Single substitutions in a minibinder against a Parabacteroides RelE/ParE family toxin

The target was a type II toxin-antitoxin system RelE/ParE family toxin from Parabacteroides.

Target sequence: MVTHLDWSAKARRNLNQIFVYYKKKSGQAAVRLFNKILDEAETLLIFPEAGKIEPLGEDMQICYRSLVIEKHFKLIYYSKNDAIRIVAIWDCRRNPSSFKQFVGK

Starting binder sequence: GDDDDDDDEEEEDEEVVEELMRRLYKRAKRQNSLLEELKEALMRAMGKDSEAGRREVRRMTAELYQQSLRFIEQLLTDLMEELRRQ

Modelled complex:
């Protein structure tokens, strides 16, 4: 049973960068999206395999999963022991060839 | 002056951050309340309402709540830093 989420520094920065970007367009939209991302991440405490195995990370050392949020963001995570480690929030509109560099340290 | 149309972005930033803060703390409080309700319902359903069991659930609930508060504090601190850099 998963007992907690472990947000990496990169993932926290990704979340805040998304917030700042959307705030320029609409503060209300930014607040809603921020909370939506947190809501979706929290579902992983109950359903740790809700995200599909990420195809762009198949040949990496860690088996990353991704949970799609709002059509074009992916919450990139993996399970370790009793935690879910959230490593990044990926924007699917970016060039897929940069995925490994973005997610991998 | 009471004409602040020229500084709308800074005032909007403060108002947006305050709204986010309100939503984040409300989220943590709601989750804590839900855990308490689930614990009580489970204990009744199992016919096991012991002082030790209640103490353990209360401890776990308090622990999760404190984790949520620490996370929120970290997020808000990081956000203020990011806004300052922009």
């Amino acid at each position: 049973m998963v007992t907690h989420l472990d947000w990496s520094a990169k993932a926290r920065r990704n979340l805040n960068q998304i917030f700042v970007y959307y705030k320029k367009k609409s503060g209300q939209a930014a607040v809603r999206l921020f909370n939506k991302i947190l809501d979706e991440a929290e579902t992983l405490l109950i359903f740790p395999e809700a995200g599909k195995i990420e195809p762009l990370g198949e040949d990496m050392q860690i088996c990353y999963r991704s949970l799609v949020i709002e059509k074009h963001f992916k919450l990139i995570y993996y399970s370790k022991n009793d935690a879910i480690r959230i490593v990044a929030i990926w924007d699917c509109r970016r060039n897929p060839s940069s995925f490994k560099q973005f997610v991998g340290k | 002056g009471d004409d602040d149309d020229d500084d709308d972005e800074e005032e909007e930033d403060e108002e947006v951050v305050e709204e986010l803060m309100r939503r984040l703390y409300k989220r943590a409080k709601r989750q804590n309340s839900l855990l308490e309700e689930l614990k009580e319902a489970l204990m009744r359903a199992m016919g096991k309402d012991s002082e030790a069991g209640r103490r353990e659930v209360r401890r776990m609930t308090a622990e999760l709540y404190q984790q949520s508060l620490r996370f929120i504090e970290q997020l808000l601190t990081d956000l203020m830093e990011e806004l300052r850099r922009q």

All structures shown here, and all gains, losses and neutral effects, were computed rather than measured.

The predicted consequence of D78->S for complex formation was a loss. D78, in the binder's second helix, had formed a salt bridge with target R12, whereas the short, neutral serine only grazed target N16. Binder Q74 also lost its contact with R12. Removing the charge probably weakened the hold on this arginine, and the starting design remained the running best.

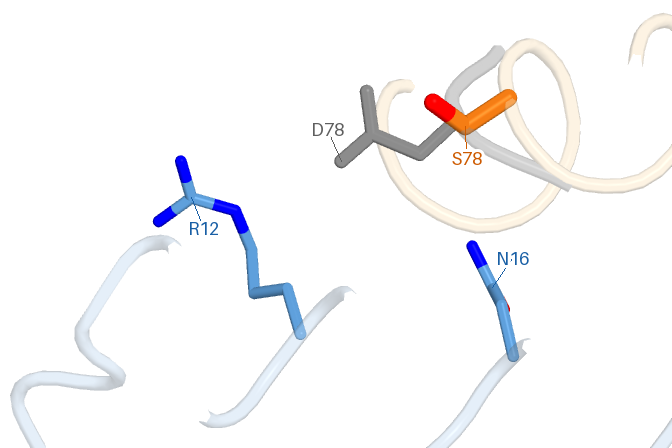
D78->S near target R12 and N16, with the old side chain in gray, the new one in orange and target residues in blue. Each close-up shows one of several predicted models, with close polar atoms joined by dashes; some don't hold up in repeat predictions, and the text doesn't count them.

The V16->P variant was predicted to bind about as well as the running best and was not kept. In the first helix, V16 had rested against target F19, K23 and G27, and proline retained the last two contacts. Binder D13 also lost its salt bridge with target K23. Proline often disrupts helices, but may have been tolerated because this position lies near the start of one.

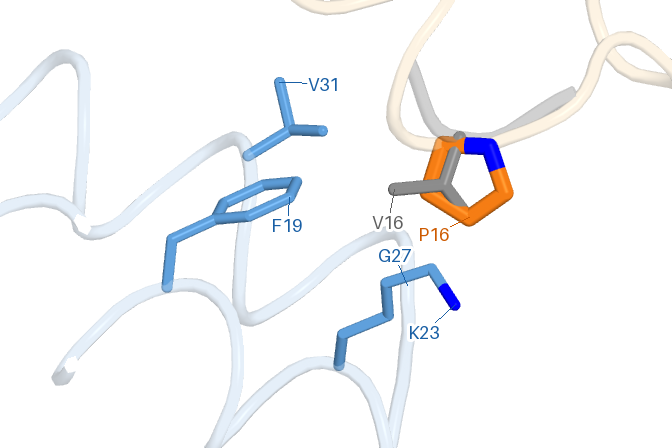
V16->P with target F19, K23, G27 and V31.

With F71->V, predicted affinity decreased sharply relative to the running best. The phenylalanine, in the second helix, had packed against target W7 and L38, and the variant could not be docked reliably. Valine was probably too small to replace the ring.

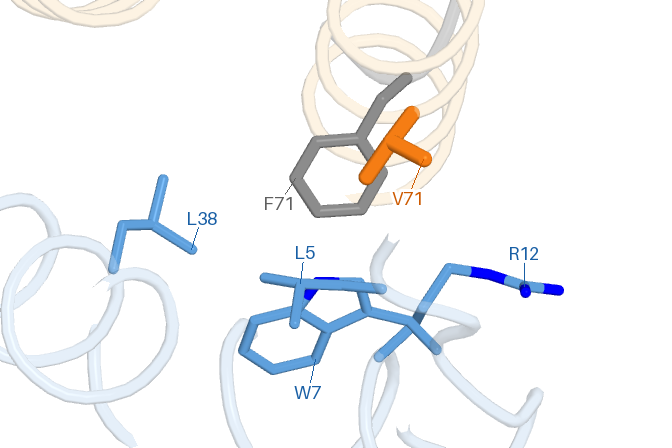
F71->V with target L5, W7, R12 and L38.

F71->I was also flagged as far lower in predicted affinity. Isoleucine is larger than valine, yet no dependable complex emerged. Hydrophobicity alone therefore seemed insufficient beside target W7 and L38, where the reach and flat face of an aromatic ring may matter. F71 was retained.

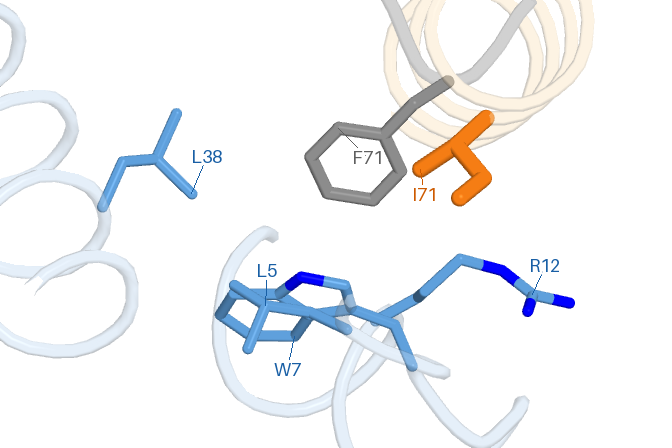
F71->I with target L5, W7, R12 and L38.

Binding after L64->Y was predicted to be about the same. This second-helix leucine had only brushed target T3, while tyrosine reached target H4 and L45. The added contacts brought no clear benefit, perhaps because they lay at the edge of the interface, and leucine stayed.

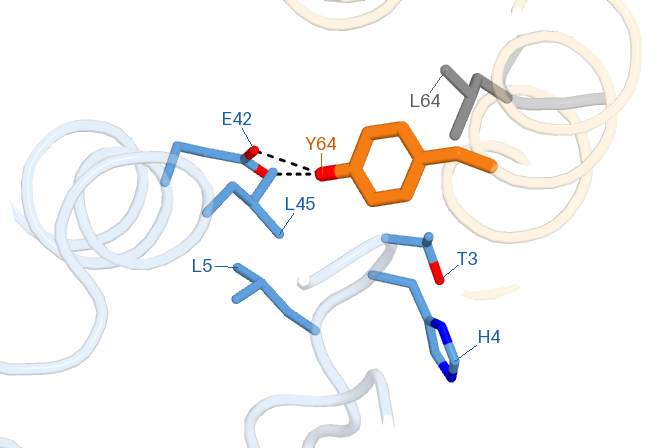
L64->Y with target T3, H4, L5, E42 and L45.

E19->L made no appreciable difference to predicted complex formation and was not adopted. Both side chains lay against target V31 from the first helix. Leucine might seem the better partner for a valine, but it reached no additional target residue.

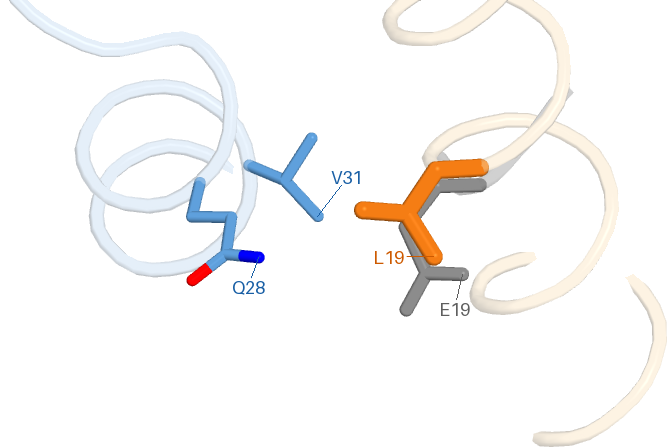
E19->L with target Q28 and V31.

Compared with the running best, the E82->M variant was predicted to bind more tightly. Near the end of the second helix, glutamate had made only glancing contact with target R13, Q17 and V20. Methionine settled against target N16, Q17 and V20, and its flexible, nonpolar chain probably covered this surface without the cost of burying a charge. The variant became the running best.

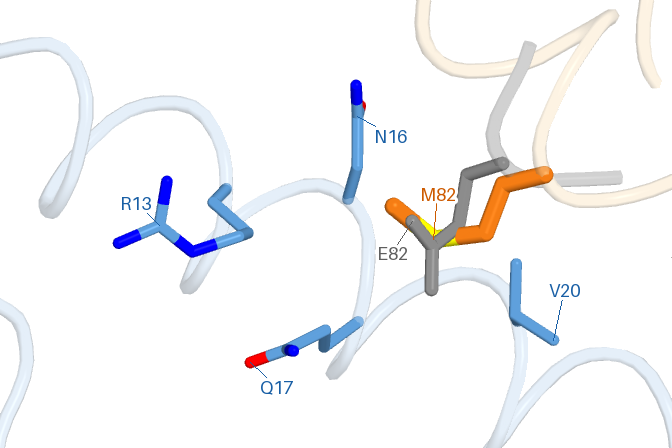
E82->M with target R13, N16, Q17 and V20.

F71->E greatly decreased predicted affinity relative to the new running best. The ring had contacted target W7, R12 and L38, whereas glutamate sat close to the like charge of target D6. The binder shifted, gaining a salt bridge from its R30 to target E42 but losing contacts with target L15, G27 and V31. Repulsion probably compounded the loss of the ring, and the substitution was discarded.

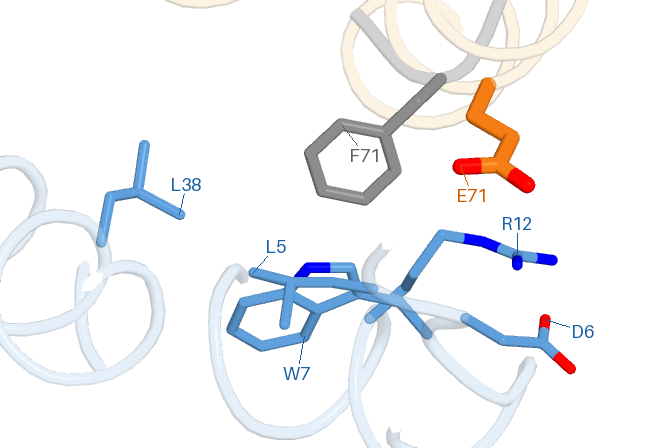
F71->E with target L5, D6, W7, R12 and L38.

Predicted affinity stayed essentially flat with R23->Q, which was not carried forward. The first-helix arginine had lain against target V31 and N35, and glutamine instead formed a hydrogen bond with N35. Meanwhile, binder R27 lost its hydrogen bond to the N35 backbone. These changes may have offset each other, and a positive charge appeared unnecessary at position 23.

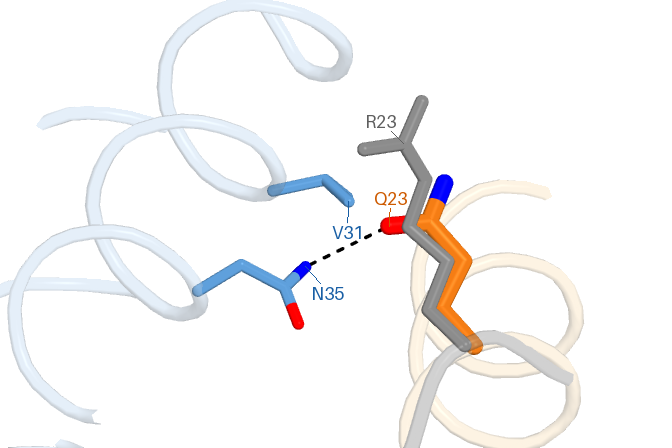
R23->Q with target V31 and N35.

Binding after R27->H was predicted to be much weaker. From the first helix, R27 had formed salt bridges with target D39 and E42, hydrogen-bonded to the side chain and backbone of target N35, and packed against target L38. The histidine variant had no reliable binding mode. Being shorter and mostly uncharged, histidine probably could not sustain this network, so arginine was kept.

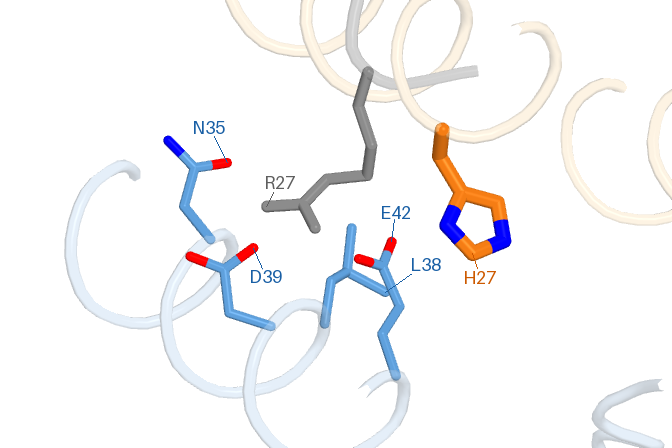
R27->H with target N35, L38, D39 and E42.

D78->N caused a large predicted loss in complex formation and was rejected. The variant could not be placed on the target with confidence. In the running best, D78 only grazed target N16 and no longer paired with target R12, so the contacts did not explain the size of the loss. Both neutral replacements had fared worse, however, suggesting that the negative charge mattered.

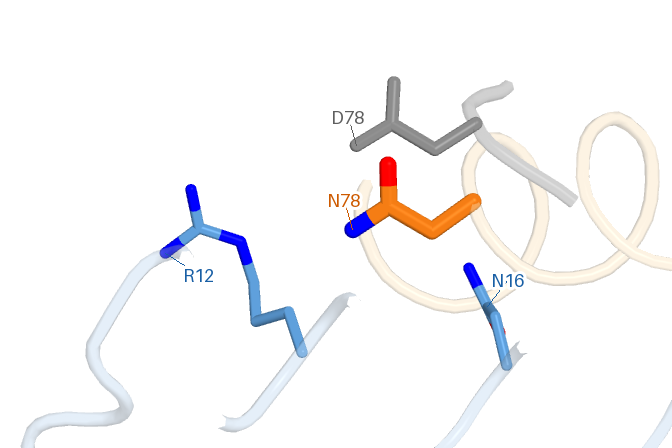
D78->N with target R12 and N16, the variant overlaid on the pose of the earlier design.

Set against the running best, the E19->Q variant was predicted to bind more tightly. Glutamine made less contact with target V31 than glutamate had. Elsewhere, binder L24, L35 and L38 gained contacts with target L38, T3 and M1, respectively, while binder V16, R23 and F71 each lost one. The local contacts did not explain the gain, nor did charge removal alone, since leucine had made no difference. A small resettling of the binder may have contributed. This variant, which retained M82, became the running best.

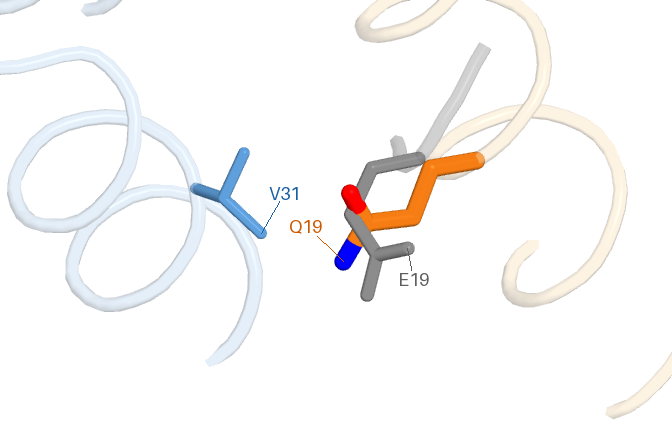
E19->Q with target V31.

V16->L increased predicted affinity relative to that running best. Valine had by then contacted only target F19, whereas leucine reached target F19, K23, G27 and V31. Binder E9 also gained a salt bridge with K23. The longer side chain probably filled space beside the small target G27 that neither valine nor proline could occupy fully. L16 joined Q19 and M82 in the running best.

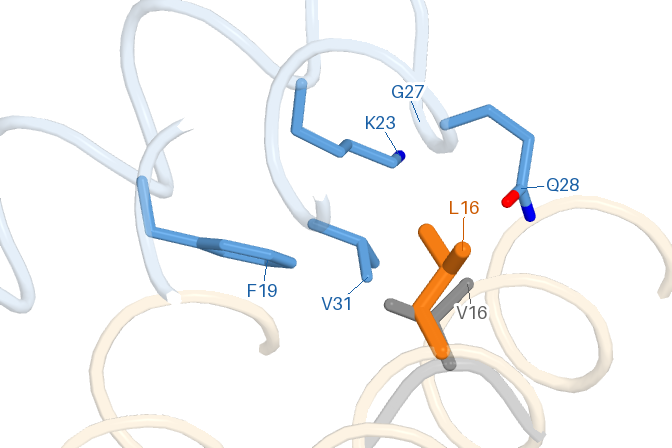
V16->L with target F19, K23, G27, Q28 and V31.

L75->Q sent predicted affinity sharply down and was not kept. The second-helix leucine had packed against target R12, L15, N16 and F34. Glutamine added hydrogen bonds to N16 and the R12 backbone but lost F34, and binder contacts with target M1 and T3 also disappeared. The new bonds apparently could not repay the cost of putting a polar group into a hydrophobic site.

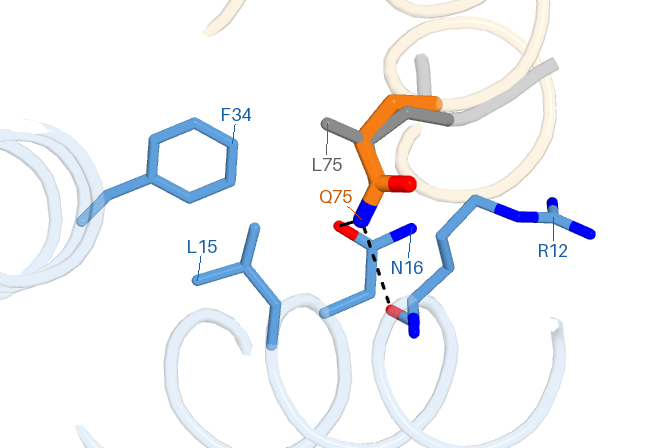
L75->Q with target R12, L15, N16 and F34.

Binding after Q31->N was predicted to be essentially unchanged, and glutamine stayed. The shorter amide at this first-helix position no longer packed against target E42, and binder L24 lost contact with target F34. The hydrogen bond to E42 survived, which may explain the tolerance.

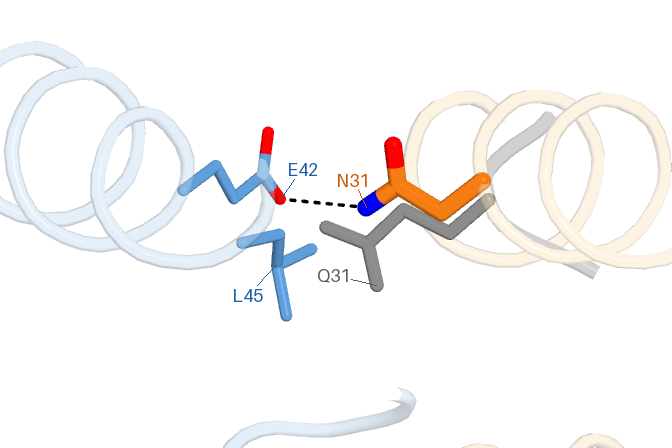
Q31->N with target E42 and L45.

D78->E had no clear effect on predicted complex formation and was not adopted. Aspartate had only skimmed target N16, while the longer glutamate formed a salt bridge with target R12. Alongside the serine and asparagine results, this suggested that charge mattered more here than length or any particular salt bridge.

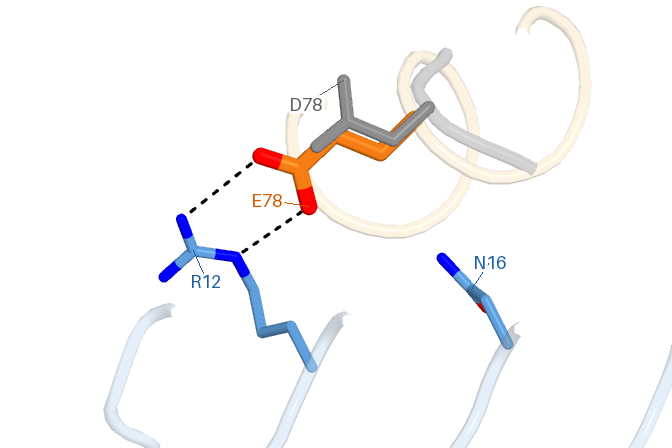
D78->E with target R12 and N16.

The best design overall combined V16->L, E19->Q and E82->M. It was predicted to bind far better than the starting design, and its interface was modelled with confidence.

Final binder sequence: GDDDDDDDEEEEDEELVEQLMRRLYKRAKRQNSLLEELKEALMRAMGKDSEAGRREVRRMTAELYQQSLRFIEQLLTDLMEMLRRQ

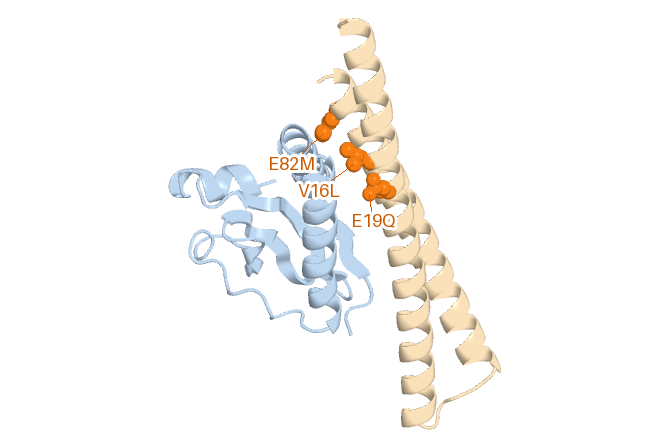
The final complex, with the target in pale blue, the binder in pale orange and the side chains that differ from the start as orange spheres.

For this target, the predictions favored a hydrophobic core: phenylalanine at binder position 71 against target W7 and R12, and leucine at 75 against target L15 and F34. Binder L20, L24, L79 and L83 extended this surface, although they were never varied. Around the core, the predictions favored arginine at 27 facing target D39 and E42, and an acidic residue at 78 near target R12. They also favored leucine at 16 across target F19, K23, G27 and V31, methionine at 82 over target N16, Q17 and V20, and, for less evident reasons, glutamine at 19. Binder positions 23, 31 and 64 tolerated the single alternative tried at each. The changes to avoid, according to the predictions, were smaller aliphatic or acidic residues at 71, a polar residue at 75, histidine at 27 and loss of the negative charge at 78.